Engineer: How does a small helical protein cover a patch of aromatic and aliphatic side chains while accommodating the charges around it? That is the problem at this site on the ubiquinone/menaquinone biosynthesis C-methyltransferase UbiE.

The target sequence is: MKKANFGFKEVEETKKEKLVQNVFTTVASKYDIMNDVMSFGLHHIWKDMVIEEIKPSYYDTLLDVACGTGDISRKFLEAGGKEAYLCDLNQAMLDAGKQKMLDEYAYLNNKMHYICGNAESLPFKDNSFGYYTISFGIRNVTHIDKALKEAHRVLKKGGKFICLELCSTHEGLIRKFYDFYSFKVIPKIGKMITGSEDSYSYLVESIRKFPKPEKFSLMIENAGFDNIKYRTLTFGVVAIHTAYKVRD

The starting 94-residue minibinder is: GDDDDEEDKDLIQFVIVLLANAVTPDRLDIVRVAIQILIEDGVDPRAIRQGIKNALKDEDGALYKNYREQIRLGNEDYIKNVAEILEELEEAAQ

This is the structural model for those sequences.
């Protein structure tokens, strides 16, 4: 029976998705606060850099996978994009995000389309979107290769794949600071806010299991993408990968 | 500890970097949590306090520059919180 990682715990592979979704359901009501804590407020800057990779125009359509409460889609539409499809497997996250958008960004509501869906089997036709983003979500996917093939399938020819994800830091001083913050500070704050250290420990621990940027680039290439590039930001704390669908 | 003095200095420097970038009350509370963890792990509160005081005097350093900027902007909360953190460290040093 195959095993998969849920943070530092080993679980049956068939149960990982439910365990991951329980984590996000537990934190959904405090999601924005915890993003700030996990990134020391930097996630907004990193998400702005995702939008810079798109430079949205009035004819652009976005698929925002693992969209959370919708920050990427909102920024895309504010920058002039035509429509955004907000896809997340977790219904509680979609509900929280929809309420936030109705409360604070109602003028964008008719351009936002919410779909509960799995990155590994997207409920969209081939060649549907100009842009595909996944921000802080791909590390939680059970079969990353399946998710990447789905991203390729749903993009139009010439469409662009953009992934923003936390990555492993280097050895030495940067790793020491990252480890201290990620494994001591964040879980303690998470327990104070939500009462559940385990939920935030999972979020931090999953970063260690995600492929390094070079290996992830090869996985993107293997899914059929071309012109794969990445850059690291904030001393290697995050990476942005970009790639294009040139051929079917 | 004795062999841990370099590691303590590195972690104290990290706290100073966090403090230099923590211009809101929420970020300052994160800095307090980080300090509490260091003290619980055996880092001398006097060393943490002295590190922050030295950084507040280092005109080439990020903490000094940010502290001066917050004075210029009239950010009384930041100035008050830095003072409180130093006082909390003095109390912890008993």
């Amino acid at each position: 029976m195959k095993k998969a990682n849920f943070g530092f715990k080993e679980v049956e592979e068939t149960k990982k998705e439910k365990l991951v979704q329980n984590v996000f359901t537990t934190v959904a009501s405090k999601y924005d606060i915890m993003n700030d804590v996990m990134s020391f407020g930097l996630h907004h800057i990193w998400k702005d850099m995702v939008i810079e990779e798109i430079k949205p125009s009035y004819y652009d359509t976005l698929l925002d996978v693992a969209c959370g409460t919708g920050d990427i889609s909102r920024k895309f539409l504010e920058a002039g994009g035509k429509e955004a499809y907000l896809c997340d497997l977790n219904q509680a996250m979609l509900d929280a995000g929809k309420q936030k958008m109705l409360d604070e960004y109602a003028y964008l509501n008719n351009k936002m389309h919410y779909i509960c869906g799995n990155a590994e089997s997207l409920p969209f036709k081939d060649n549907s979107f100009g842009y595909y983003t996944i921000s802080f979500g791909i590390r939680n996917v059970t079969h990353i290769d399946k998710a990447l093939k789905e991203a390729h399938r749903v993009l139009k020819k010439g469409g662009k794949f953009i992934c923003l994800e936390l990555c492993s830091t280097h050895e030495g001083l940067i790793r020491k600071f990252y480890d201290f913050y990620s494994f001591k500070v964040i879980p303690k704050i998470g327990k104070m806010i939500t009462g559940s250290e385990d939920s935030y420990s999972y979020l931090v621990e999953s970063i260690r299991k995600f492929p390094k940027p070079e290996k992830f680039s090869l996985m993107i290439e293997n899914a059929g993408f071309d012109n794969i590039k990445y850059r690291t930001l904030t001393f290697g704390v995050v990476a942005i990968h970009t790639a294009y669908k040139v051929r079917d | 500890g004795d062999d841990d003095d370099e590691e303590d200095k590195d972690l104290i420097q990290f706290v100073i970097v966090l403090l230099a970038n923590a211009v809101t009350p929420d970020r300052l509370d994160i800095v307090r949590v980080a300090i509490q963890i260091l003290i619980e792990d055996g880092v001398d509160p006097r060393a943490i306090r002295q590190g922050i005081k030295n950084a507040l005097k280092d005109e080439d350093g990020a903490l000094y520059k940010n502290y001066r900027e917050q004075i210029r902007l009239g950010n009384e909360d930041y100035i008050k919180n830095v003072a409180e953190i130093l006082e909390e460290l003095e109390e912890a040093a008993q």

Analyst: Every structure and outcome here is a computational prediction about the interface, and none is measured. Each candidate is compared with the parent sequence, the best design up to that point.

Engineer: Is the F14W variant expected to bind the target worse?

Analyst: Yes, far worse. Phe14, on binder helix 1, nestles against the target's Phe177, Phe180 and Tyr181. Tryptophan leaves no reliable binding arrangement, perhaps because its larger ring does not fit that aromatic cluster.

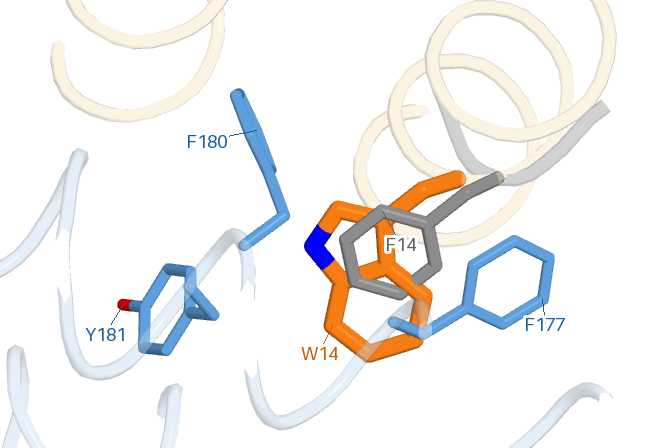
F14W beside target Phe177, Phe180 and Tyr181, with the old side chain gray, the new one orange and target residues blue. Dashes in these pictures mark polar contacts in a single prediction; the text counts only contacts that most of the models share.

Engineer: Does D10Y+L11S do anything to predicted binding?

Analyst: Yes, it weakens it greatly. On helix 1, binder Asp10 touches target Leu173 and forms a salt bridge with Lys176, while binder Leu11 lies against target Lys176 and Phe180. The candidate cannot be placed with confidence. Losing either the charge or the nonpolar side chain could be responsible.

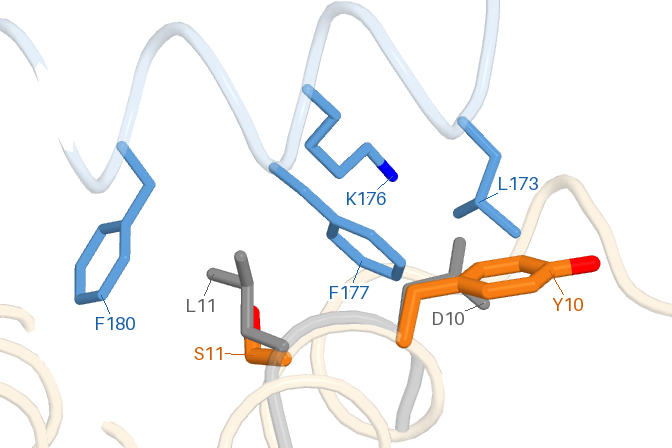
D10Y+L11S laid onto the parent's pose, with target Leu173, Lys176, Phe177 and Phe180.

Engineer: Can L18F be regarded as beneficial for engaging the target?

Analyst: No, it is predicted to be highly detrimental. Leu18, on binder helix 1, rests against Phe40 in a target loop. Phenylalanine gives no dependable pose, so a rigid ring may suit this space less well than leucine.

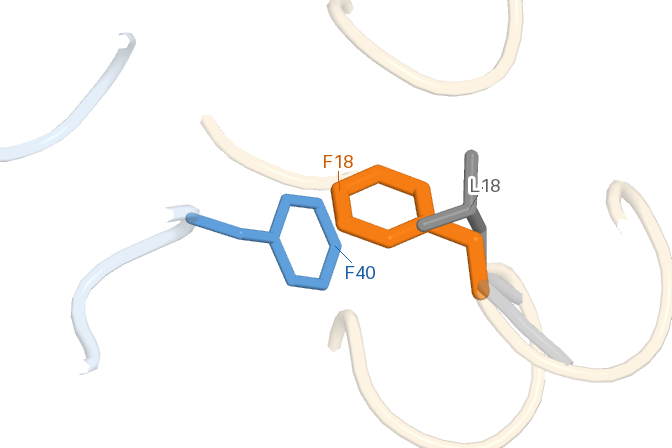
L18F laid onto the parent's pose, with target Phe40.

Engineer: Is A34I an upgrade over the parent sequence?

Analyst: No, it is a large predicted downgrade. Ala34, on binder helix 2, meets target Phe180 with only a methyl group. Isoleucine leaves the docking uncertain, possibly because its branched bulk holds the helices apart.

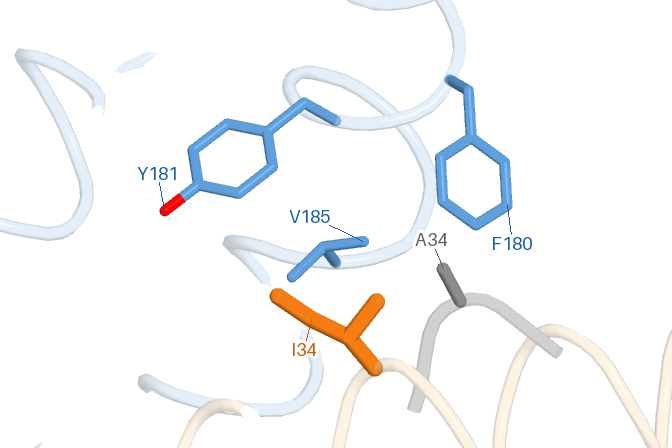
A34I with target Phe180, Tyr181 and Val185.

Engineer: Is D41T going to bind worse in the model?

Analyst: Yes, much worse. Asp41, on binder helix 2, forms a salt bridge with target Lys184. Neutral threonine cannot replace that charge pairing, which may be why no convincing complex emerges.

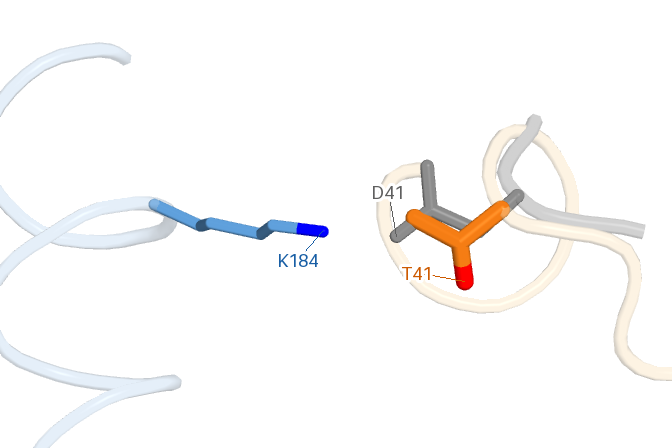
D41T laid onto the parent's pose, with target Lys184.

Engineer: Does V17F+R27Q affect binding at all?

Analyst: Yes, it strengthens predicted binding and becomes the parent sequence. On binder helix 1, Val17 has no stable contact, whereas Phe17 reaches target Phe177. On helix 2, binder Arg27 pairs with target Asp36 and touches Phe40 and Gly41. Glutamine keeps only Phe40, but adds a hydrogen bond to its backbone. The pose shifts, bringing binder Asp26 near the like-charged target Asp36. Aromatic packing, the hydrogen bond or both may outweigh that cost.

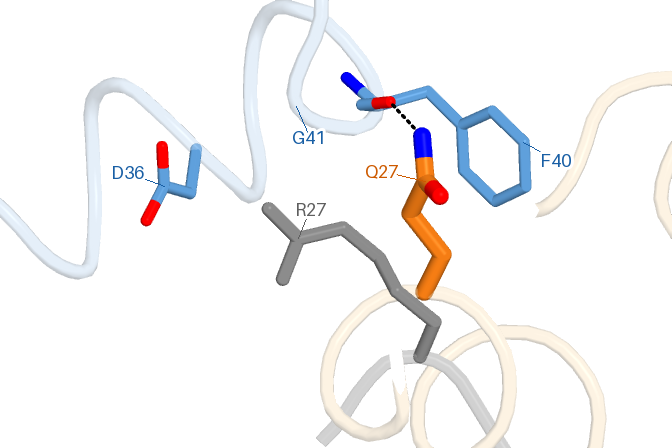
R27Q with target Asp36, Phe40 and Gly41.

Engineer: Can N21M be considered beneficial?

Analyst: Yes, the prediction favors it, and it is carried forward. Asn21, on binder helix 1, only grazes target Phe40, while methionine settles against both Phe40 and Leu42. A flexible, nonpolar chain plausibly suits this greasy loop better than an amide. As the binder shifts, its Asp26 leaves target Asp36 and its Ile30 loses target Val37.

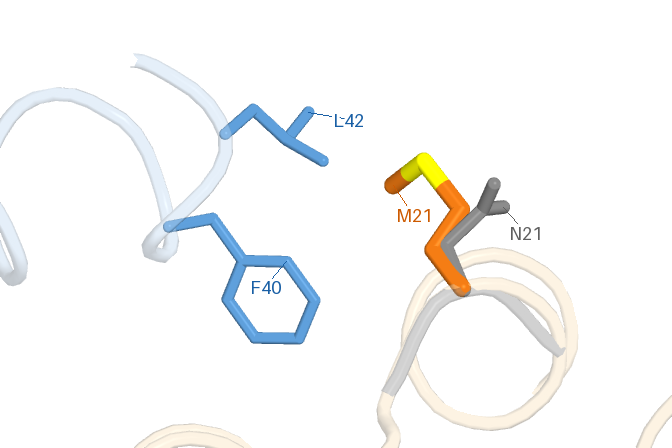
N21M with target Phe40 and Leu42, the old binder laid onto the new pose.

Engineer: Is Q36A+L89M an upgrade for binding?

Analyst: No, it is a computed downgrade. Gln36, on binder helix 2, touches target Lys188, while alanine meets target Val20 and Phe24 in an altered pose. Leu89, on binder helix 5, contacts target Phe8, while methionine merely brushes target Leu19. Binder Val33 also loses target Lys188, and binder Asp26 again approaches target Asp36. The rearrangement may be the cost, but neither mutation can be blamed alone.

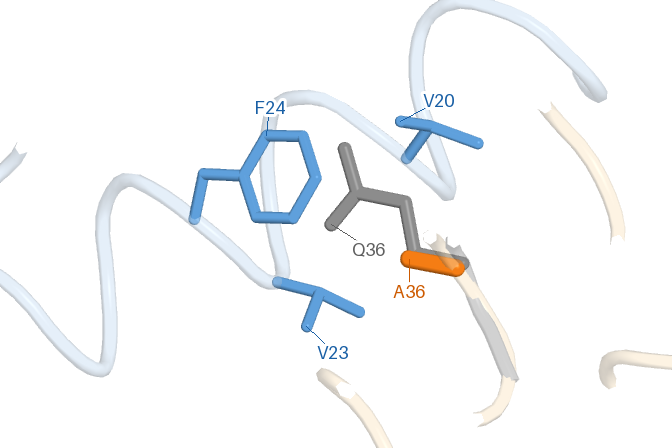
Q36A with target Val20, Val23 and Phe24, the old binder laid onto the new pose.

Engineer: Should we expect L18Q+E88I to bind worse?

Analyst: Yes, far worse. Binder position 18 trades target Phe40 for Tyr181, and position 88, on binder helix 5, trades target Phe8 for Lys18 and Leu19. Binder Ile30 and Val33 gain contacts as the pose moves, but Met21 and Ala22 come away from target Phe40, and binder Gln27 loses its hydrogen bond. Loosening the hold on that loop is a likely cause.

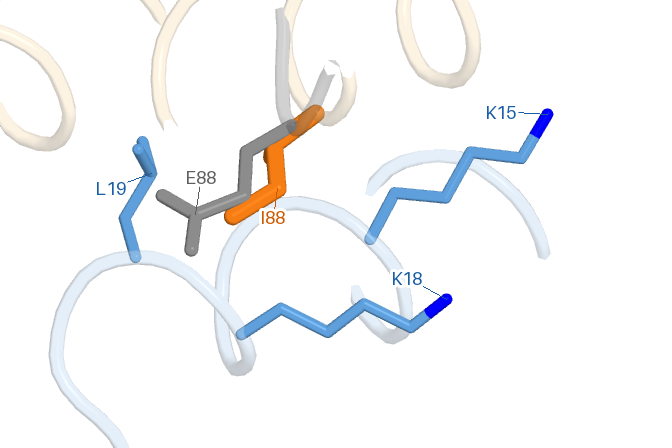
E88I with target Lys15, Lys18 and Leu19, the old binder laid onto the new pose.

Engineer: Does L18F do anything in the current parent sequence?

Analyst: Yes, it weakens predicted binding. The ring keeps leucine's contact with target Phe40 and adds Tyr181, so the contacts do not explain the loss. Leucine is preferred in both backgrounds.

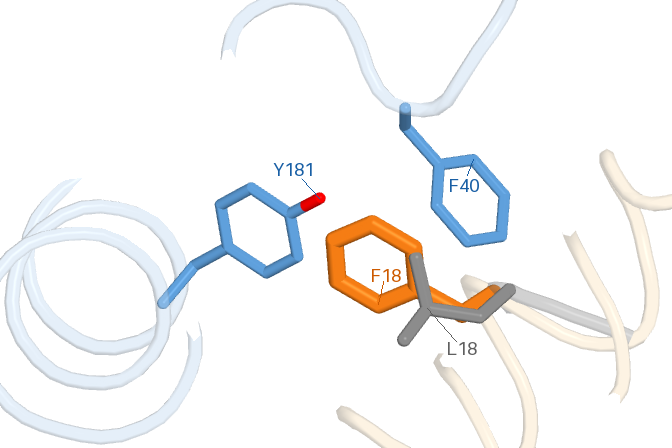
L18F with target Phe40 and Tyr181.

Engineer: Can D26R be regarded as beneficial for engagement?

Analyst: Yes, it is beneficial in the model and joins the parent sequence. Asp26, on binder helix 2, has no lasting partner. With a shift in pose, arginine lies along target Ile33 and Asp36 and forms a salt bridge with the latter. Its length and positive charge appear to suit this acidic edge.

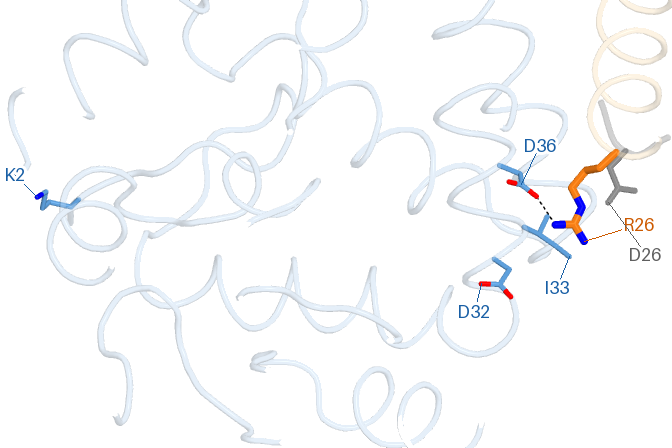
D26R with target Lys2, Asp32, Ile33 and Asp36.

Engineer: Is L18I+I37W an upgrade over that parent?

Analyst: No, it is a steep predicted downgrade, with no trustworthy pose. Ile37, on binder helix 2, fits among target Phe180, Lys184, Val185 and Lys188, where tryptophan may be too large. Changing the branching of binder Leu18 beside target Phe40 could also contribute.

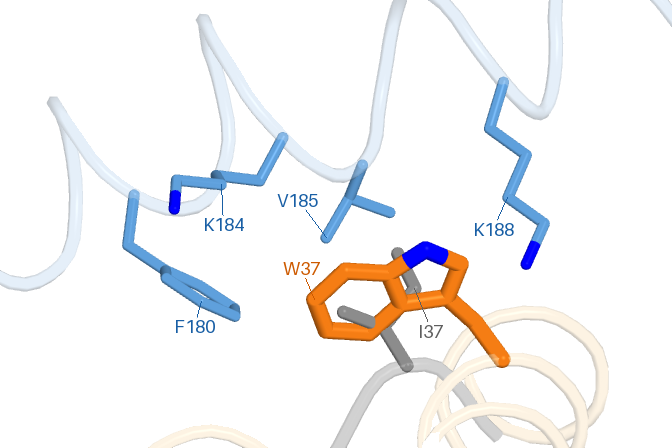
I37W with target Phe180, Lys184, Val185 and Lys188.

Engineer: Is F14I predicted to bind worse?

Analyst: Yes, worse. Isoleucine retains target Phe177 and Phe180 but exchanges Tyr181 for Lys176. Binder Leu18 and Ala34 pick up contacts in the aromatic cluster without making up the difference. Since tryptophan also loses, phenylalanine's size and flat shape both seem to matter.

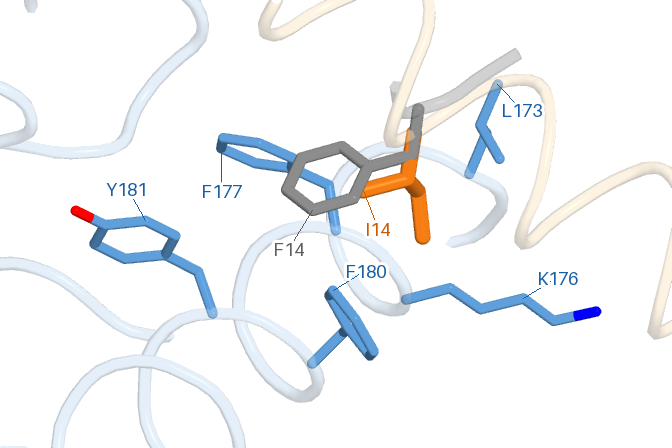
F14I with target Leu173, Lys176, Phe177, Phe180 and Tyr181.

Engineer: Does V33Q+L38M make any difference to binding?

Analyst: Yes, computed binding weakens. On binder helix 2, Val33 contacts target Lys188 and Ile189, while glutamine contacts Ile189 and Met192. Binder position 38 keeps target Phe180, and binder Phe17 picks up target Phe177. An amide among nonpolar neighbors may be costly, though its effect cannot be separated from that of L38M.

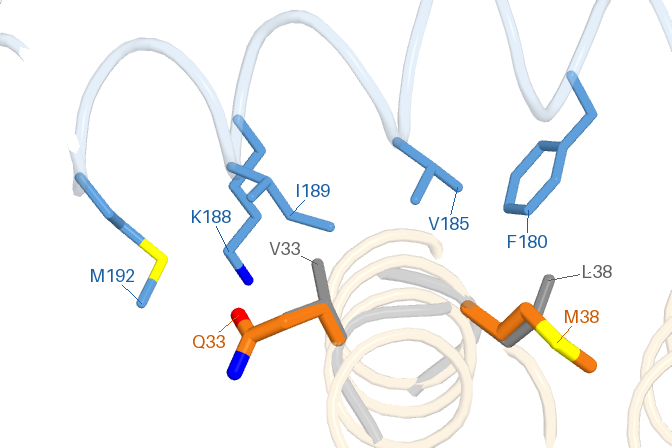
V33Q+L38M with target Phe180, Val185, Lys188, Ile189 and Met192.

Engineer: Can Q27D+I37R be called beneficial?

Analyst: No, it is strongly detrimental in the prediction, and the binder's placement is unresolved. Aspartate lacks the amide of binder Gln27, which hydrogen-bonds to the target's Phe40 backbone. Arginine in place of binder Ile37 would put positive charge near target Lys184 and Lys188. Either change could hurt.

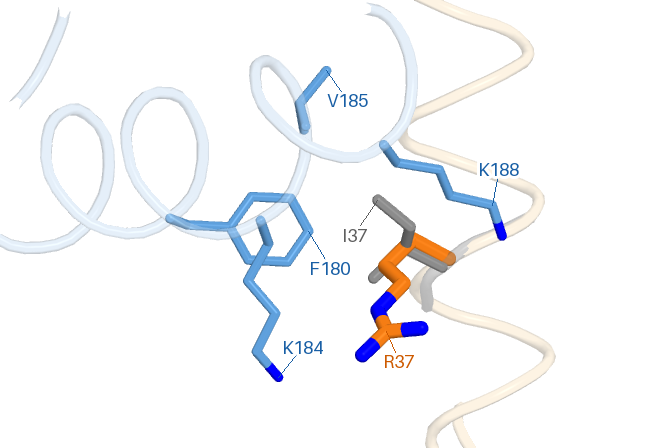
I37R laid onto the parent's pose, with target Phe180, Lys184, Val185 and Lys188.

Engineer: Is Q27H+A34I an upgrade over the parent sequence?

Analyst: No, it is a major modelled downgrade. Histidine still touches target Phe40 but loses the backbone hydrogen bond. Binder Ala34 only skims target Phe180 and Val185, whereas isoleucine presses against both and Tyr181. Given the result for A34I alone, that added contact may mean crowding.

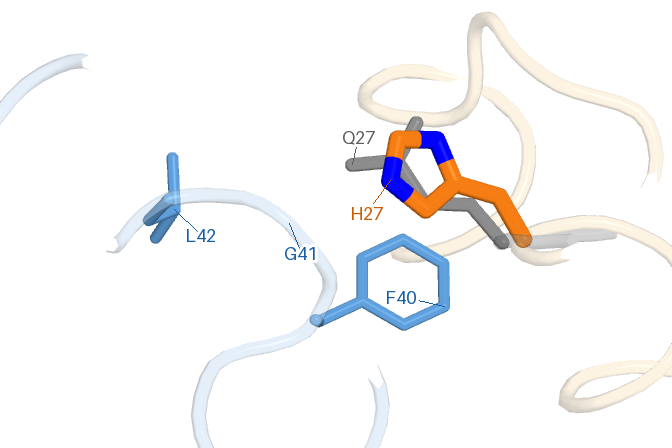
Q27H with target Phe40, Gly41 and Leu42.

Engineer: Which design ranks highest overall?

Analyst: The one carrying V17F+N21M+D26R+R27Q. It has a confidently modelled interface and is predicted to bind far better than the start.

Its sequence is: GDDDDEEDKDLIQFVIFLLAMAVTPRQLDIVRVAIQILIEDGVDPRAIRQGIKNALKDEDGALYKNYREQIRLGNEDYIKNVAEILEELEEAAQ

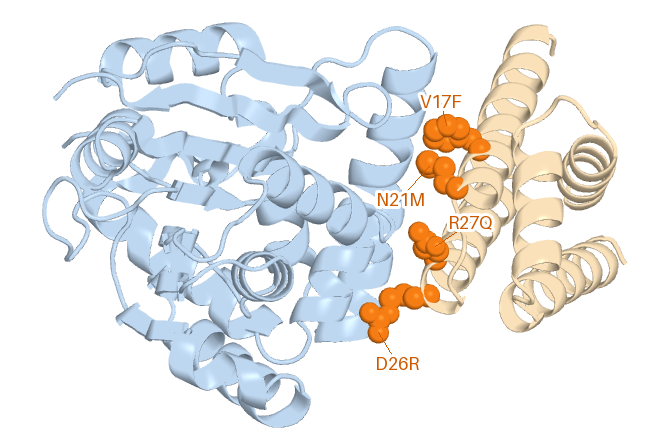
The whole final complex, with the target pale blue, the binder pale orange and side chains that differ from the start as orange spheres.

Engineer: What does this target want from a binder?

Analyst: The predictions favor a closely fitted nonpolar core. Binder Phe14 sits against target Phe177, Phe180 and Tyr181, supported by binder Leu11, Ile30, Val33, Ile37 and Leu38. Binder Phe17 adds an aromatic contact, with target Phe235 in the final model. At the target's Phe40 loop, they favor binder Leu18 and Met21 for packing and Gln27 for a backbone hydrogen bond.

Around the rim they favor opposite charges: binder Arg26 with target Asp36, binder Glu7 and Asp10 with target Lys176, binder Glu40 with target Lys188, and binder Asp41 with target Lys184. They disfavor extra bulk at binder positions 14, 18 and 34, and losing the ring at 14 or the charge at 41. Less certainly, since the evidence comes from paired mutations, they also disfavor polar side chains in the core and a large one at binder position 37.